# A minibinder against an Aeromonas veronii Wzy polymerase domain-containing protein

A tryptophan stands out near one end of the target site, on a helix whose binding face is lined with valines and bordered by charged side chains. The target was a Wzy polymerase domain-containing protein from Aeromonas veronii, of which this sequence may be a single domain. No binder was made or assayed; all structures and binding effects are predictions.

Target sequence: INPMAWLTRVEFDVNSVRLMVGLQTNNKTELEAYLEWGQAFVRHTPRANIYANMVIALNALGRTEAANAMR

Starting binder, 93 residues: SDDEVLIYVAALEFENRRTGEEVTVVVQAPDLDELADKAKDALREQYRADDGWELVASGMQVRRGPPDAPPPGPDEVDPTDMLALLRLLSRRA

This is the structural model for those sequences.
Amino acid sequence: INPMAWLTRVEFDVNSVRLMVGLQTNNKTELEAYLEWGQAFVRHTPRANIYANMVIALNALGRTEAANAMR
Amino acid sequence: SDDEVLIYVAALEFENRRTGEEVTVVVQAPDLDELADKAKDALREQYRADDGWELVASGMQVRRGPPDAPPPGPDEVDPTDMLALLRLLSRRA
């Protein structure tokens, strides 16, 4: 397996934990960090699950118009 | 209780395609960005040592403990069971 794929897997896993912690603790900083990572990631590698997670983060931040536009 | 913090743990399981050897590397950090850096460094070091190593399982967990707690040993972390530990965190929210 390509070792660059390993690094991408770590980034995805870390940011999945970031999203979960942000949602469970209502931590806006972690939710915003997820969005920053996700926006940069999907610019190069669009993935439906990342868009869906970004929608969840936006709604949790109260940005429902942005969340609806992204769906 | 008051001296406990969240500690993020990553377990990376490697198998060498040439030798059949298995190694589990465990890293921990009090911050997710630091954890990511340590995990990536472990991946790079493993590949640099022998390009026959392959990452066959990985997982992350959150623990509570003293800030100076020793990292868990490889036998104390199951990478395939990491989602159950994330649910432990959610019960406190």

The starting binder met the target helix with its sheet and both of its helices. Binder Phe14, Leu43, Tyr47 and Leu55 surrounded target Trp6, while binder Asp33 and Lys40 formed salt bridges with target Arg18 and Glu11, respectively. Each mutant was built on, and compared with, the best design up to that point, called the parent.

## Around target Val17 and Met20

Replacing Met60 with Val, in the binder's third strand, was predicted to boost binding. Valine lay against target Asp13, Val14 and Val17, just as methionine had. Binder Leu85 also reached Val17, while binder Lys40 lost touch with target Val10. A beta-branched residue suits a strand and may cover this largely nonpolar patch with less flexibility to give up. This mutant became the parent.

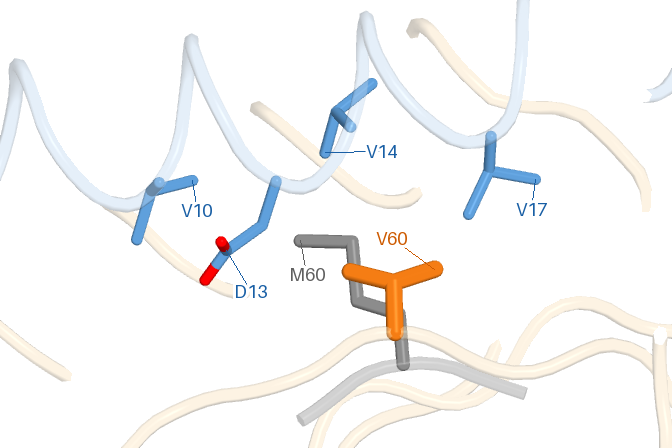
Met60 to Val beside target Val10, Asp13, Val14 and Val17, with the old side chain in gray, the new one in orange and target residues in blue. In every panel, a dashed line is a polar contact in that particular model; the description keeps to bonds found in a majority of the models.

Changing Leu89 to Gln, in the binder's second helix, left computed binding about the same. Leucine had rested against target Met20 and Gln24, whereas glutamine found no lasting partner, and binder Leu85 lost target Val17 and Met20. These peripheral contacts apparently contributed little. The parent was kept.

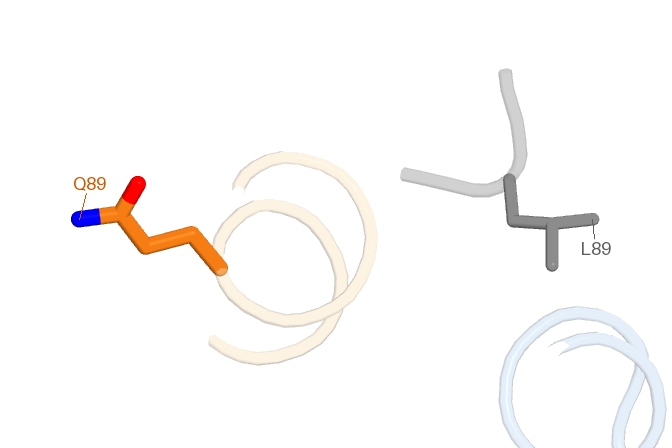
Leu89 to Gln, with the old binder laid onto the new pose and no target residue near enough to draw.

With Ala57 to Trp and Val62 to Trp, both in the third strand, predicted binding was weaker. Alanine had grazed target Arg9, but its replacement made no regular contact. Trp62 reached target Val17 and Met20, where valine had had no stable partner, and binder Met82 took over from Leu85 at Val17. The added bulk may have crowded the binder's own packing, though neither replacement could be blamed alone.

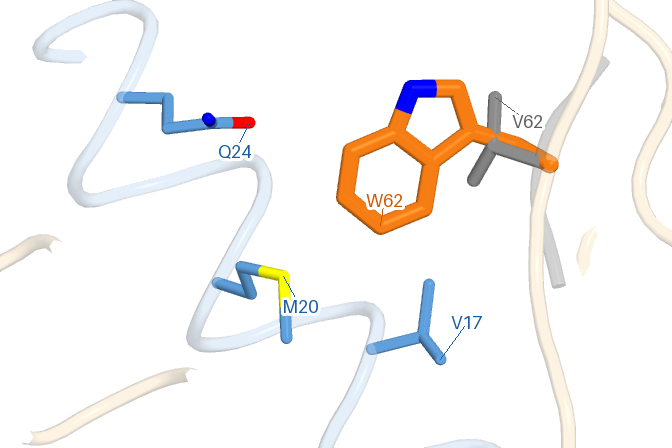
Val62 to Trp near target Val17, Met20 and Gln24.

## The middle of the target helix and the binder's flanks

Replacing Ala36 with Ile, in the binder's first helix, was predicted to diminish binding. Alanine had sat against target Val14; isoleucine touched Glu11 as well, but the pose shifted and binder Ala39 lost target Val10. The two helices probably approached too closely here to admit a large, branched side chain.

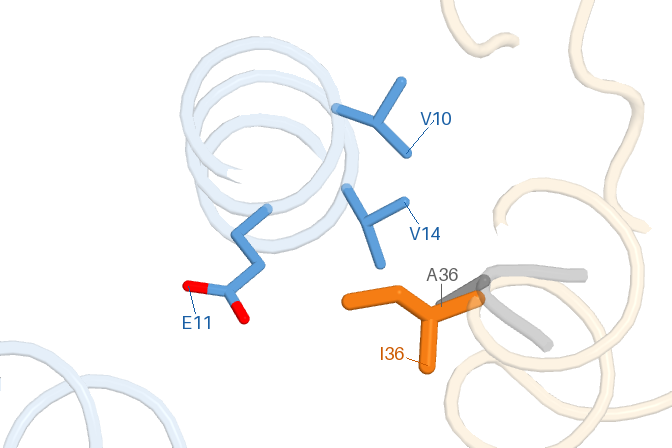
Ala36 to Ile beside target Val10, Glu11 and Val14.

The mutant combining Asp51 to Ile, in a binder loop, with Val62 to Trp was expected to be a weaker binder. Position 51 had no regular target contact in either form. Trp62 now met target Val17 and Val21, binder Leu86 gained target Ser16, and binder Leu85 again lost Val17. Both mutants containing Trp62 thus added nonpolar contact without benefit, but each carried another replacement that could have been responsible.

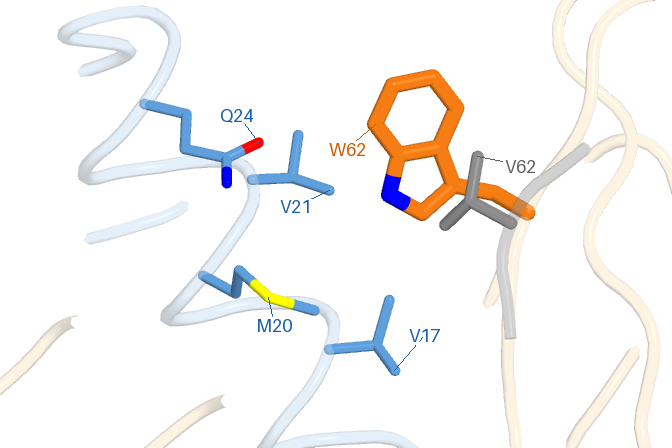
Val62 to Trp near target Val17, Met20, Val21 and Gln24.

When Lys40 in the first helix was changed to Asn, computed binding went down. Lysine had laid its chain along target Leu7 and Glu11 and formed a salt bridge with the glutamate. The shorter, neutral asparagine kept only Leu7. Binder Ala39 also lost target Val10, and binder Leu85 lost target Val17 and Met20. The position seemed to need both reach and positive charge.

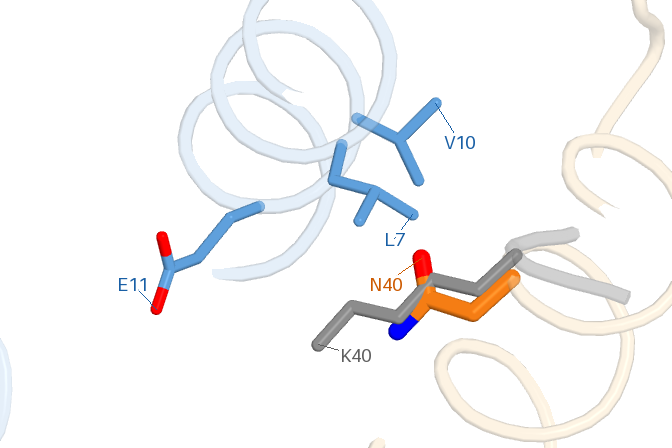
Lys40 to Asn beside target Leu7, Val10 and Glu11.

With Leu12 replaced by His, in the binder's first strand, the design was predicted to bind more tightly. Leucine had only brushed target Val10, and histidine brushed both Val10 and Asp13. Nearby, binder Lys40 regained Val10, binder Arg44 replaced Leu43 against target Leu7, and binder Leu55 gained target Arg9. A polar ring may suit the neighborhood of an aspartate better than leucine does, although such light contacts did not settle the cause. His12 was carried forward in the new parent.

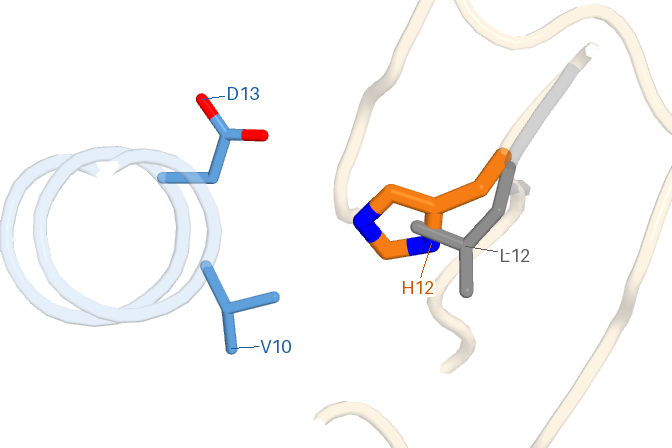
Leu12 to His near target Val10 and Asp13.

Pairing Asp33 to Gln, in the first helix, with Leu55 to Phe, in the third strand, made predicted binding much weaker. In the parent, Asp33 had formed the salt bridge with target Arg18, and Leu55 had lain against target Trp6 and Arg9. The mutant could not be placed reliably on the target, so its contacts were unknown. The lost charge, the bulkier ring or both may have been at fault.

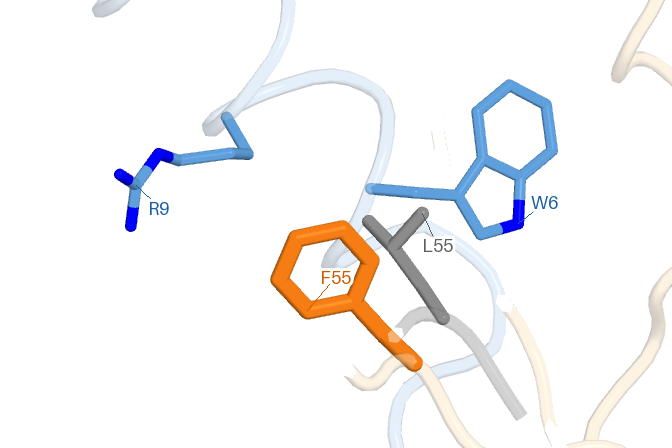
Leu55 to Phe with target Trp6 and Arg9.

Replacing Ala93 with Gln, at the binder's C terminus, made no appreciable difference to computed binding. Neither side chain engaged the target consistently, as might be expected of a loose chain end. The parent stayed as it was.

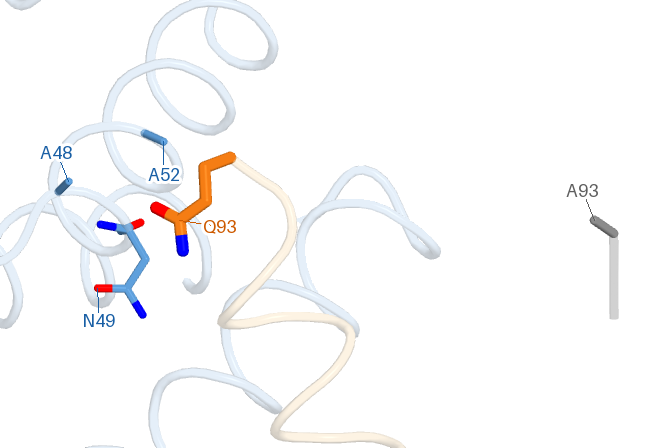
Ala93 to Gln, with the old binder laid onto the new pose, near target Ala48, Asn49 and Ala52.

Changing Leu32 to Ala, in the first helix, was predicted to diminish binding sharply. Leucine had fitted against target Val14, Val17 and Arg18. Alanine only skimmed Val14 and Arg18, and binder Leu85 lost target Met20. This single replacement isolated the importance of Leu32, which most likely buried the two valines and the nonpolar stem of the arginine.

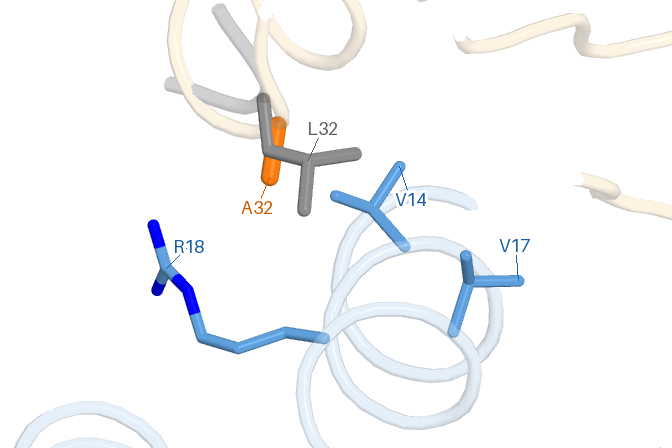
Leu32 to Ala beside target Val14, Val17 and Arg18.

## Target Trp6 and the edges of the site

The mutant with Tyr47 to Phe, in the first helix, and Leu89 to Phe, in the second, was predicted to bind more weakly. Tyrosine had covered target Pro3 and Trp6, whereas Phe47 kept only Trp6, and Phe89 gave up the leucine's contact with target Gln24. Binder Leu43 lost target Trp6 and Val10, although binder His12 moved closer to Val10. Since glutamine had been tolerated at 89, thinner coverage around Trp6 was a plausible cause, but an unproven one.

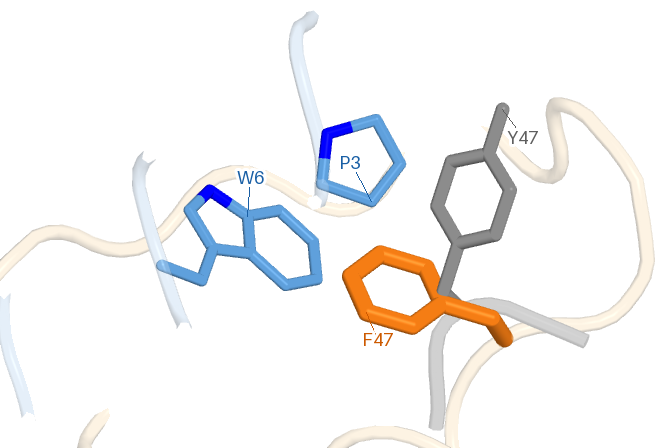
Tyr47 to Phe beside target Pro3 and Trp6.

With Val9 to Thr, in the first strand, and Tyr47 to Trp, computed binding went up. Position 9 had no lasting target contact before or after. Trp47 lay against target Pro3 and Trp6, as tyrosine had. Its broader ring may have covered them more fully, which would fit the loss of Pro3 with the smaller phenylalanine, but an indirect effect of Thr9 could not be excluded. Both replacements passed into the new parent.

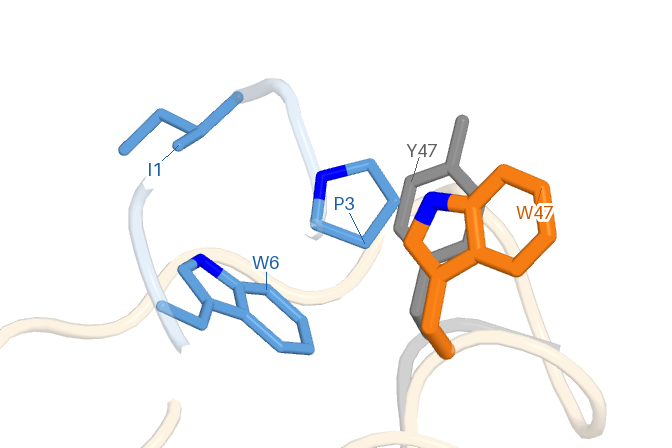
Tyr47 to Trp near target Ile1, Pro3 and Trp6.

Replacing Trp53 with Tyr, in the third strand, and Ser90 with Arg, in the second helix, gave weaker predicted binding. Either ring at 53 only grazed target Trp6, and arginine lost the serine's faint contact with target Gln24. These small differences did not explain the result.

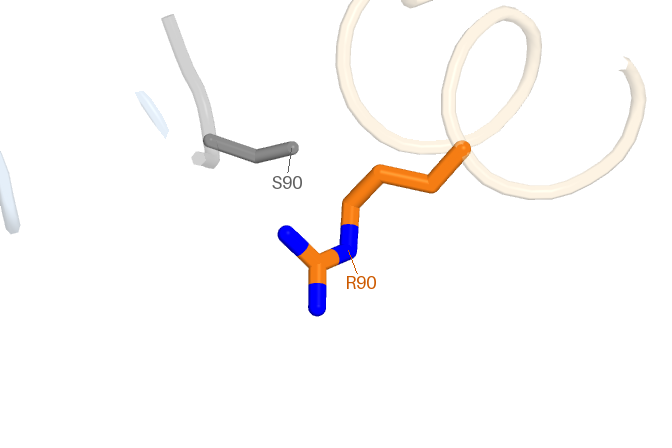
Ser90 to Arg, with the old binder laid onto the new pose and no target residue within drawing range.

Leu55 to Asp, together with Arg87 to Val in the second helix, was predicted to diminish binding. Asp55 still touched target Trp6 but lost the leucine's contact with target Arg9, forming no salt bridge despite its charge. Binder Leu43 lost target Val10, and position 87 had no regular target partner in either design. A carboxylate was probably a poor neighbor for the tryptophan ring, though Val87 may also have unsettled its helix.

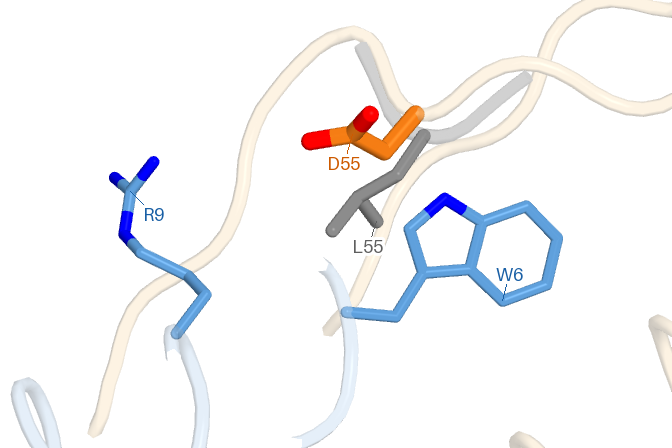
Leu55 to Asp beside target Trp6 and Arg9.

The mutant carrying Asp33 to Tyr and Leu35 to Met, both in the first helix, was expected to be a much weaker binder. Tyrosine leaned against target Arg18 and hydrogen-bonded to it, but the salt bridge was gone. Met35, like leucine, only brushed target Val14. Along the same helix, binder Ala36, Lys40 and Leu43 lost their packing against target Val14, Glu11 and Val10, respectively. Both mutants lacking Asp33 suffered large predicted losses, which suggested that its charge mattered, although it was never replaced alone.

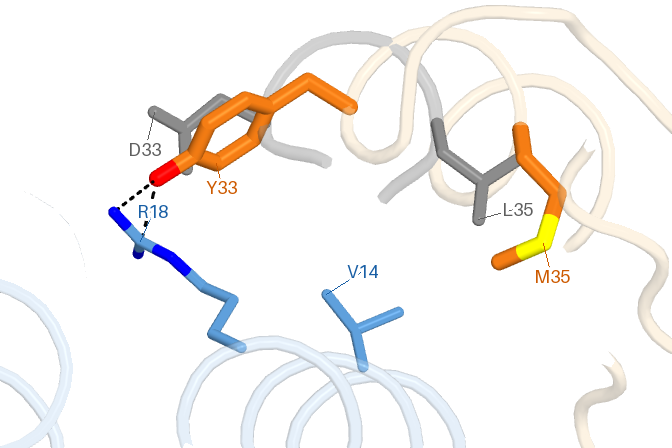
Asp33 to Tyr and Leu35 to Met near target Val14 and Arg18.

When Glu54 in the third strand was changed to Pro, computed binding went down. Glutamate had lightly touched target Trp6, and proline lightly touched both Trp6 and Ile1, while binder Gln46 lost its contact with Trp6. Proline lacks a backbone amide hydrogen and may have distorted the strand beside the tryptophan.

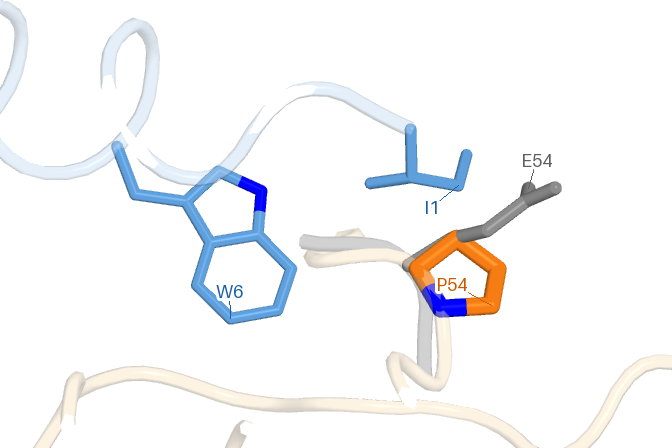
Glu54 to Pro near target Ile1 and Trp6.

## The resulting interface

The best design combined Met60 to Val, Leu12 to His, Val9 to Thr and Tyr47 to Trp. It was predicted to bind much more tightly than the starting binder, and its interface was modelled with confidence.

Final binder: SDDEVLIYTAAHEFENRRTGEEVTVVVQAPDLDELADKAKDALREQWRADDGWELVASGVQVRRGPPDAPPPGPDEVDPTDMLALLRLLSRRA

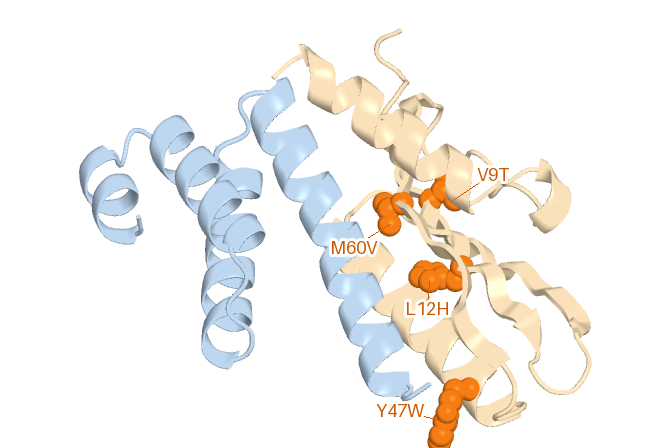
The whole final complex, with the target in pale blue, the binder in pale orange and side chains that differ from the start as orange spheres.

## What the target wants from a binder

The predictions favored close nonpolar coverage of the target helix, with side chains sized to the available room. Target Val14 and Val17 were best served by a full-sized leucine at binder position 32 and a compact valine at 60, with a small alanine at 36 facing Val14. Around target Trp6, the preferred design had a broad aromatic at 47 that also reached Pro3, and leucine at 55, supported by binder Phe14, Leu43 and Gln46. The evidence for 47 and 55 came only from paired replacements.

At the polar borders, the predictions favored lysine at binder position 40 for target Glu11, histidine at 12 near target Asp13 and, less certainly, aspartate at 33 for target Arg18. Binder Ser58, never varied, hydrogen-bonded to target Arg9 and Asp13 in the final model.

The predictions argued against shrinking binder Leu32, enlarging Ala36, giving up either salt bridge or putting proline at 54. Tryptophan at 62 brought no predicted benefit in either pairing, and glutamine at the outlying positions 89 and 93 changed little.